Reading a nanobody interface on a DUF1878 protein

The target is a DUF1878 domain-containing protein from Bacilli, possibly one domain of it. The site is mostly helical and mixes hydrophobic, polar and acidic side chains.

Target sequence: MLRLKSEELITLLYHLSIMRKPFKKGIKKKHSKAEVKDFVATYQSILDKLEEVDQEAELHEINLENDEIELLRSFLPWYIGELEAEINEEQQQGLDILKTINHMLLIPA

Starting nanobody: QVQLVESGGGLVQPGGSLRLSCAASGIGIFIIFMGWYRQAPGKQRELVARSSYSGRTKYADSVKGRFTISRDNDKSTVYLQMNSLKPEDTAVYYCNIQYYDISEAKYFSSWGQGTQVTVSS

A model of the two together, with the target as the first chain:
């Protein structure tokens, strides 16, 4: 179970939303058509779960399946690395938030 | 700075229809959620309908089947088609957005000024 504050939720949702097309393009280079379909569905399921939350709550509990957790564990370290190459001072808080979320995913349920 | 422009309210007879619009404008923002809340006199503000960036929708039970939310991401505009209106739908309807300010890397919520909907014979 992933527990996110509203700011963490919105930050993750923003980055996953803008990266949906680049993600699909990247996995097409290395995977079969059937595997790509499964990865895209997993990615979309994560987006759907993040969008279903009660927006008035301060703390959001997101129940991710094992394949969704593994997708995020693969995606976030790579993405954080890409962002570090392009950081400016005002975007450091967003990057720190992604690092915090990545750390949460390393902790067993 | 985010600006919200609401339109489409008014007076209609029971069984009538209205279409609300809310256009959001601002530089360097990503609008994640757009929706409508309503508040009748003496009552708390309640969610009517909400749309996510990807098109996922949520409706209050009292409006399901009668109201339809839609969103045009290119125009940053949300619409509420209200059919089969009842006197109980009489309220001030408020547009709400939740967005990410890209340069500040921060989340914000913003509200419209409200538009009156009155359903009365």
């Amino acid at each position: 179970m992933l527990r996110l504050k509203s700011e963490e939720l919105i930050t993750l949702l923003y980055h996953l939303s803008i990266m949906r097309k680049p993600f699909k393009k990247g996995i097409k280079k290395k995977h079969s058509k059937a595997e790509v379909k499964d990865f895209v569905a997993t990615y979309q399921s994560i987006l759907d779960k993040l969008e279903e939350v009660d927006q008035e709550a301060e703390l959001h509990e997101i129940n991710l399946e094992n394949d969704e957790i593994e997708l995020l564990r693969s995606f976030l370290p790579w993405y954080i690395g890409e962002l570090e190459a392009e950081i400016n001072e005002e975007q450091q808080q967003g990057l720190d938030i992604l690092k915090t979320i990545n750390h949460m995913l390393l902790i067993p349920a | 700075q985010v600006q919200l422009v609401e339109s489409g309210g008014g007076l209609v007879q029971p069984g009538g229809s209205l279409r609300l619009s809310c256009a959001a404008s601002g530089i360097g923002i990503f609008i994640i959620f757009m929706g409508w809340y309503r508040q009748a006199p003496g009552k708390q503000r309640e969610l009517v309908a909400r749309s996510s960036y990807s098109g996922r929708t949520k409706y209050a039970d009292s409006v399901k089947g009668r109201f339809t939310i839609s969103r045009d991401n290119d125009k940053s505009t949300v619409y509420l088609q209200m059919n089969s209106l009842k006197p109980e739908d009489t309220a001030v309807y408020y547009c709400n957005i939740q967005y990410y300010d890209i340069s500040e890397a921060k989340y914000f919520s913003s509200w419209g000024q409200g538009t009156q909907v009155t359903v009365s014979s």

Numbering runs sequentially along each chain, without an antibody scheme. All structures and binding effects here are computed, not measured. Each step is compared with the baseline, the best design so far.

Would A105D with K106E hurt how this binder sticks to the target? Result: Yes, it is predicted to hurt badly. In the binder's CDR3, Ala105 and Lys106 meet target Gln91 and Gln93, and the variant finds no reliable pose. Added negative charge may be unwelcome near target Glu90, though either mutation could be responsible.

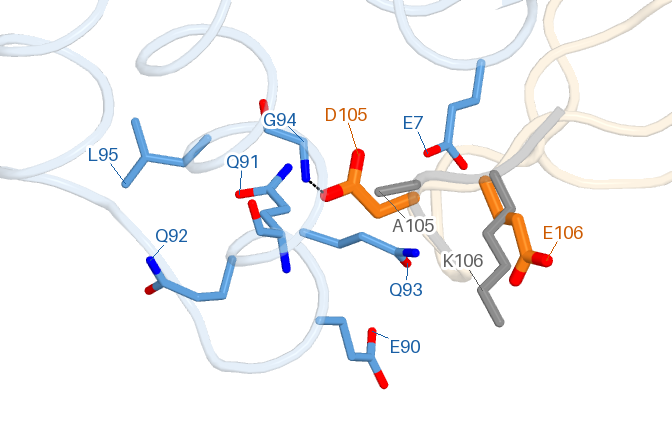
A105D and K106E near target Gln91 and Gln93, with old side chains gray, new ones orange and target residues blue. The close-ups each come from a single predicted structure, whose polar contacts are dashed; the text follows the consensus of the predictions, so the two can differ.

Does Q98K weaken the interaction? Result: No, the predicted interaction tightens, and this becomes the baseline. In CDR3, Gln98 hydrogen-bonds to target Gln55, while lysine only rests against it. Binder Tyr100 and Tyr107 gain hydrogen bonds to target Thr11 and Gln55. Meanwhile, binder Arg50 loses its bonds to the target backbone and Phe33 leaves target Leu13. The benefit may come from this resettling, or from positive charge near an acidic surface.

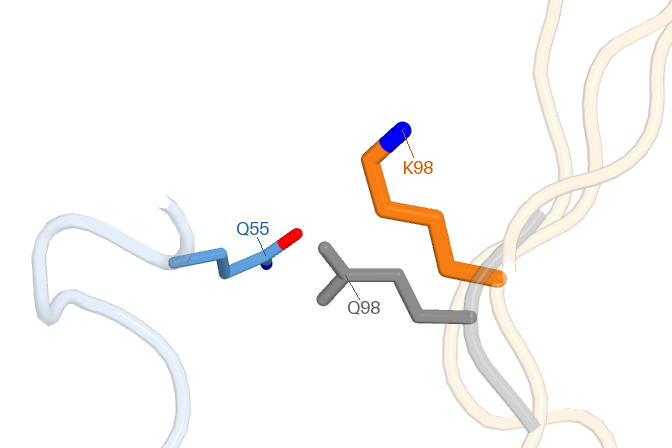
Q98K beside target Gln55.

What happens to affinity when K98R is introduced? Result: Predicted affinity holds about steady, and Lys98 stays. Arginine keeps the charge but only grazes target Gln55, suggesting that close contact here matters little.

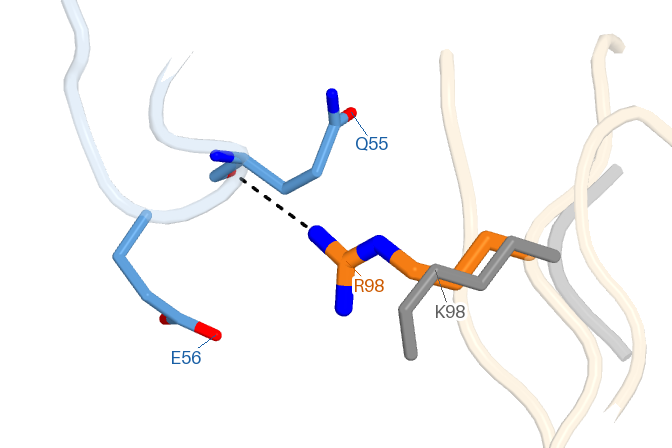
K98R with target Gln55 and Glu56.

Does the S52E, E104D variant weaken or strengthen the association? Result: It weakens it greatly in the model. Ser52 in CDR2 hydrogen-bonds to target Glu51, and glutamate replaces that bond with two neighboring negative charges. Repulsion is the likely cause, since CDR3 position 104 only brushes target Gln93 either way.

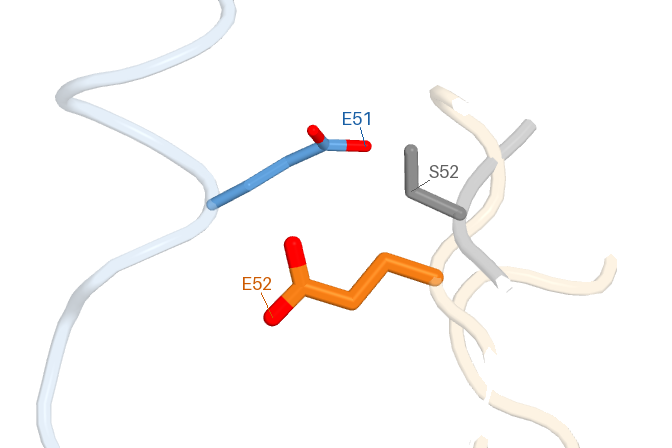
S52E beside target Glu51.

Relative to the baseline, would A105Y be expected to raise or lower binding? Result: Lower it, and by a lot. Binder Ala105 now lies against target Gln93, and with tyrosine no convincing complex emerges. The spot may be closely fitted to a methyl group.

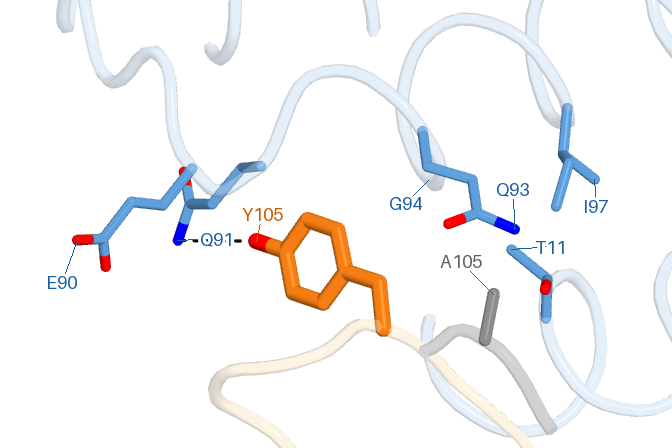
A105Y near target Gln91, Gln93 and Gly94.

Would Y53F with S54K hurt the binder's hold? Result: Yes, a large loss is predicted. In CDR2, Tyr53 touches target Ser17 and Ser54 hydrogen-bonds to target Glu51. The variant cannot be placed reliably. Lysine's charge should suit a glutamate, but its length may not fit, and the lost tyrosine hydroxyl could also matter.

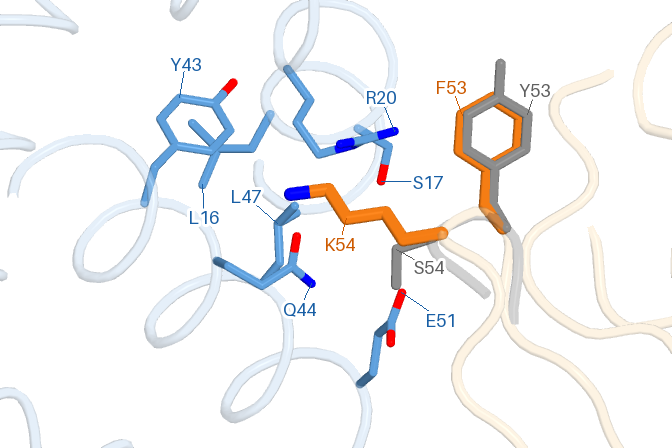
Y53F and S54K, laid onto the earlier design's pose, near target Ser17 and Glu51.

Does I32P with K98Q weaken the interaction? Result: Yes, the modelled interaction weakens sharply and the pose becomes uncertain. Ile32 in CDR1 covers target Ile10 and Leu13, and proline may shrink that hydrophobic contact or distort the loop. K98Q also undoes the earlier gain, so proline cannot take all the blame.

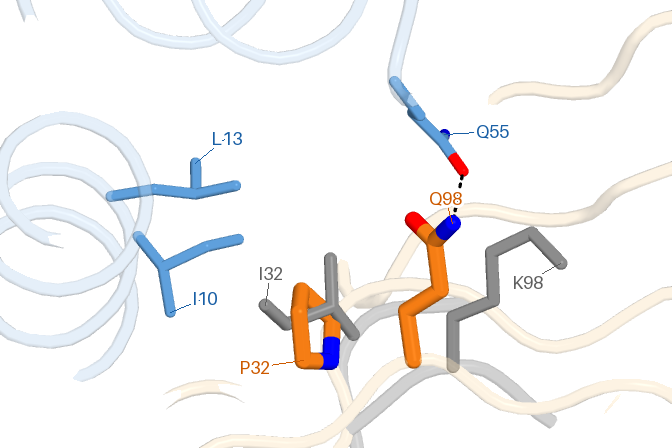
I32P and K98Q with target Ile10, Leu13 and Gln55.

What happens to affinity when F33I and E104D are introduced? Result: Predicted affinity falls steeply. Phe33 in CDR1 lies against target Glu51 and Gln55, whereas isoleucine hardly reaches Gln55. Binder Ile32 and Lys98 also lose contacts with target Leu13 and Gln55, although Ser54 gains a backbone hydrogen bond with target Glu51. Position 104 stays marginal, so the missing ring is the likelier cause.

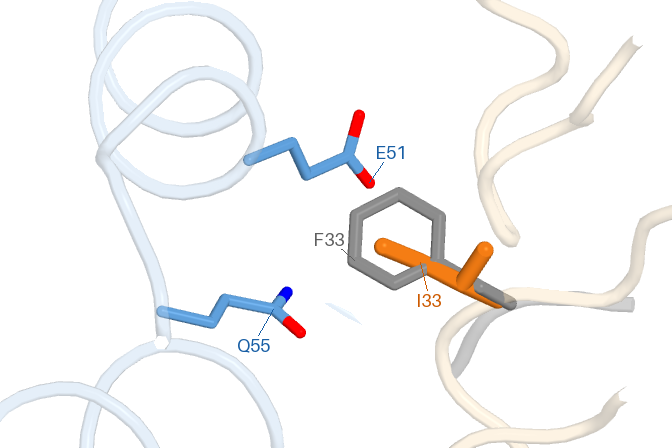
F33I with target Glu51 and Gln55.

Does the Y53N, Y107L variant weaken or strengthen the association? Result: It is predicted to strengthen it, and both mutations enter the baseline. Binder Asn53 gives up tyrosine's contact with target Ser17. Leu107 keeps target Ile10, a natural hydrophobic partner, but loses the contact and hydrogen bond with Gln55. Binder Lys98 leaves Gln55 too. These losses do not explain the gain, and neither mutation can be credited alone.

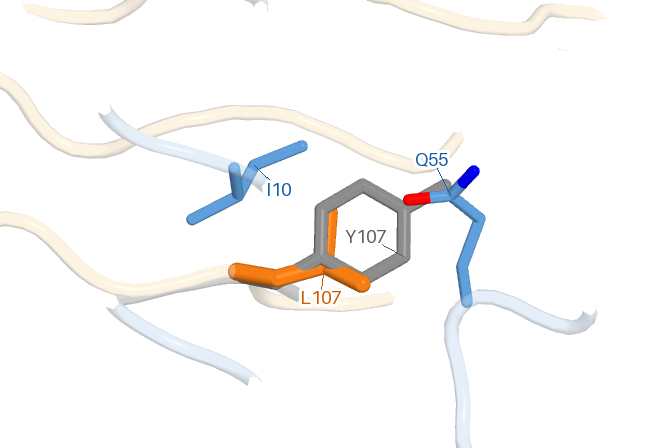
Y107L with target Ile10 and Gln55.

Would A105K be expected to raise or lower binding? Result: Lower it, considerably. Lysine replaces the alanine against target Gln93, and no dependable pose remains. With a long positive side chain faring as poorly as an aromatic one, fit seems to matter more than charge.

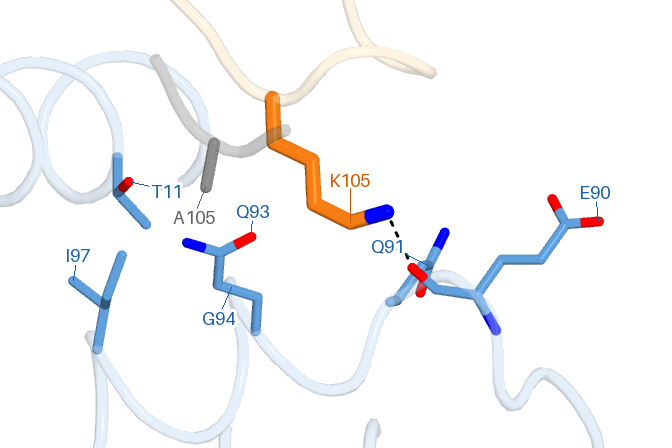
A105K near target Glu90, Gln91 and Gln93.

Would R56Y with A105G hurt how the binder sticks? Result: Yes, it is predicted to hurt severely, leaving the docking unresolved. Arg56 in CDR2 forms salt bridges with target Asp48 and Glu52, which neutral tyrosine cannot make. Glycine also removes the methyl group facing target Gln93. Either loss could be decisive.

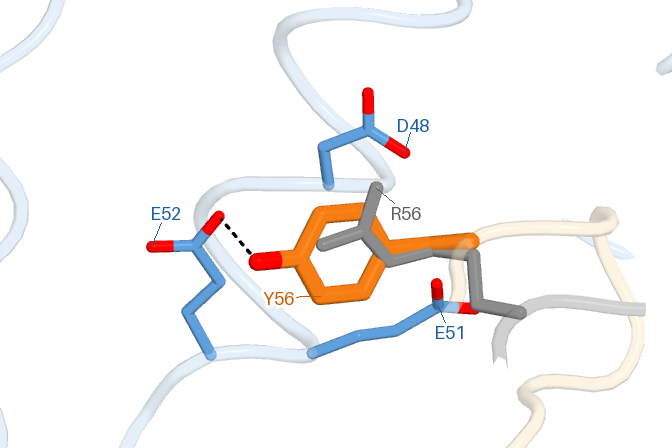
R56Y with target Asp48, Glu51 and Glu52.

Does R56H with K106F weaken the interaction? Result: Yes, the computed interaction is far weaker, with no settled pose. Histidine is shorter than arginine and mostly uncharged, a poor substitute opposite target Asp48 and Glu52. Binder Lys106 only skims target Ile10, so suspicion falls on the lost salt bridges, although this mutation also removes a positive charge.

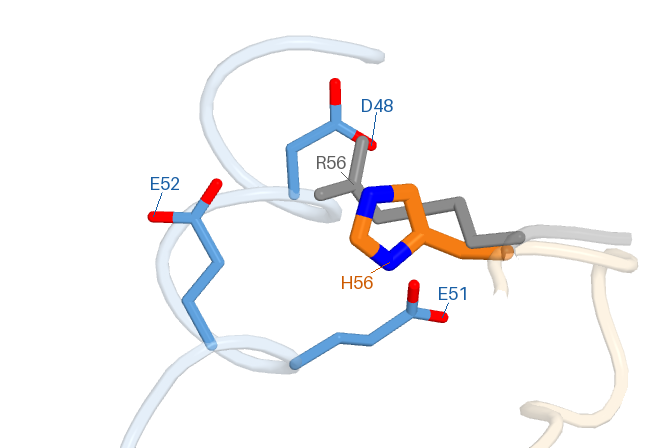
R56H with target Asp48, Glu51 and Glu52.

What happens to affinity when Y100L and L107T are introduced? Result: Predicted affinity drops heavily, and the model cannot place the binder with confidence. Tyr100 spans target Ile10, Thr11 and Tyr14 and hydrogen-bonds to Thr11, while Leu107 also meets Ile10. The pair removes a ring and its hydrogen bond and makes position 107 more polar, probably leaving this patch poorly covered.

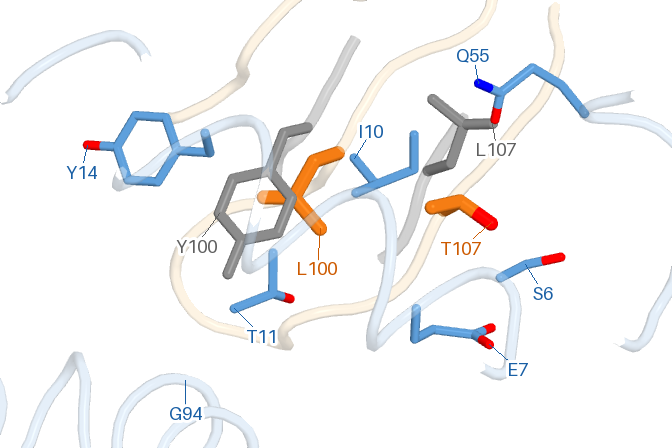
Y100L and L107T near target Ile10, Thr11 and Tyr14.

Does the F30I, F33I variant weaken or strengthen the association? Result: It weakens it greatly in the prediction, and no clear binding mode survives. In CDR1, Phe30 lies across target Tyr14, Ser17 and Ile18, while Phe33 meets Glu51 and Gln55. Isoleucine is hydrophobic too but may lack the breadth of these rings. F33I already appeared in a poor variant, so the cost of F30I is unknown.

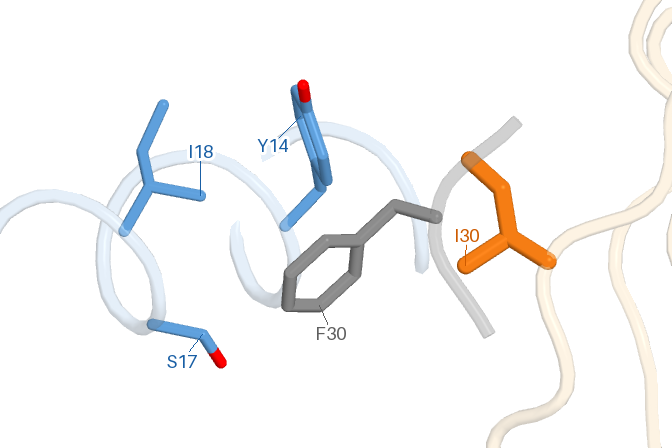
F30I with target Tyr14, Ser17 and Ile18.

Would Y100G be expected to raise or lower binding? Result: Lower it, drastically. Glycine removes the whole side chain that covers target Ile10, Thr11 and Tyr14, and no trustworthy pose is found. This lone mutation suggests that Tyr100 is an anchor, though glycine may also loosen CDR3.

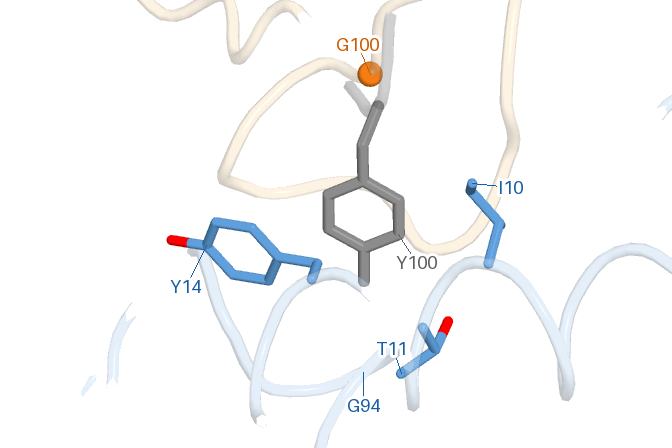
Y100G, laid onto the earlier design's pose, near target Ile10, Thr11 and Tyr14.

Would I32L with E104Q hurt the binder's hold? Result: No, it is predicted to help, and both mutations join the baseline. Leu32 keeps isoleucine's contacts with target Ile10 and Leu13, and binder Phe33 regains Leu13. Gln104 sheds a negative charge while still only brushing target Gln93. A better hydrophobic fit, less repulsion or both could explain the gain.

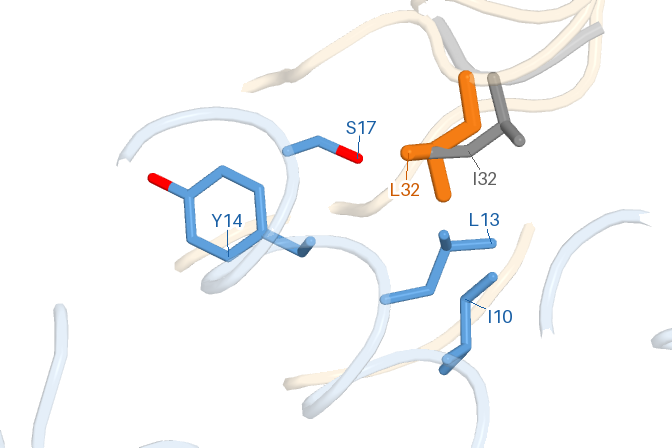
I32L with target Ile10 and Leu13.

Does Y100S weaken the interaction? Result: Yes, the predicted interaction is much weaker, and the pose is in doubt. Serine keeps a hydroxyl, but probably cannot reach target Thr11 or cover Ile10 and Tyr14 as tyrosine does. A hydroxyl alone is evidently not enough.

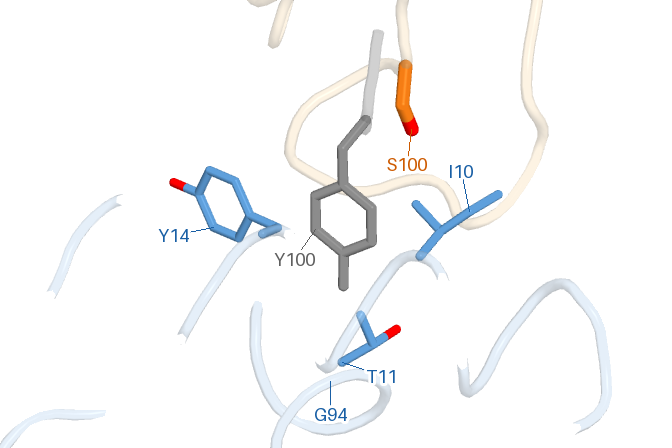
Y100S near target Ile10, Thr11 and Tyr14.

The best design overall carries I32L, Y53N, Q98K, E104Q and Y107L. It is predicted to bind far better than the starting nanobody, with a confidently modelled interface.

Final sequence: QVQLVESGGGLVQPGGSLRLSCAASGIGIFILFMGWYRQAPGKQRELVARSSNSGRTKYADSVKGRFTISRDNDKSTVYLQMNSLKPEDTAVYYCNIKYYDISQAKLFSSWGQGTQVTVSS

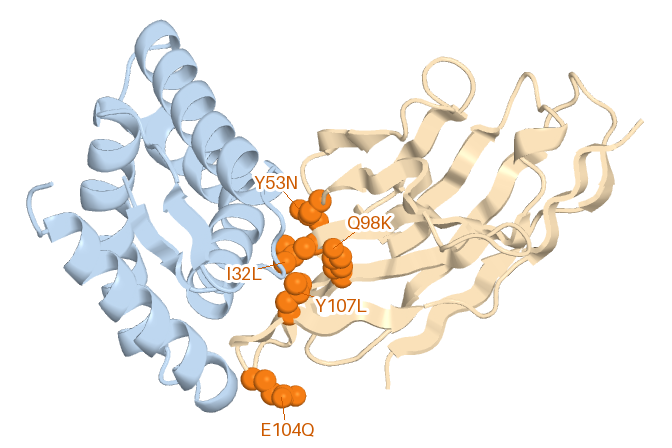
The final complex, with the target pale blue, the binder pale orange and side chains that differ from the start as orange spheres.

What does this target want from a binder? Over the target's largely hydrophobic stretch from Ile10 to Ile18, the predictions favor broad rings and aliphatic side chains. Binder Tyr100 has the clearest support, supplying both a ring and a hydrogen bond to target Thr11. Around it sit Phe30, Leu32, Phe33 and Leu107, which again touches target Gln55 in the final model. Binder Ile102 meets target Tyr14 and Glu90 but is never varied.

On the acidic side, the predictions favor small hydrogen-bond donors at binder positions 52 and 54, facing target Glu51. They also favor Arg56, which in the final model touches target Asp48 and forms a salt bridge with Glu52. Lysine and arginine serve about equally at binder position 98, and alanine suits position 105, against target Gln93.

The predictions argue against shrinking Tyr100 or enlarging Ala105. Less certainly, because the mutations come in pairs, they also argue against adding acidic residues at the interface, replacing Arg56, putting proline at position 32 or trading the CDR1 rings for isoleucine.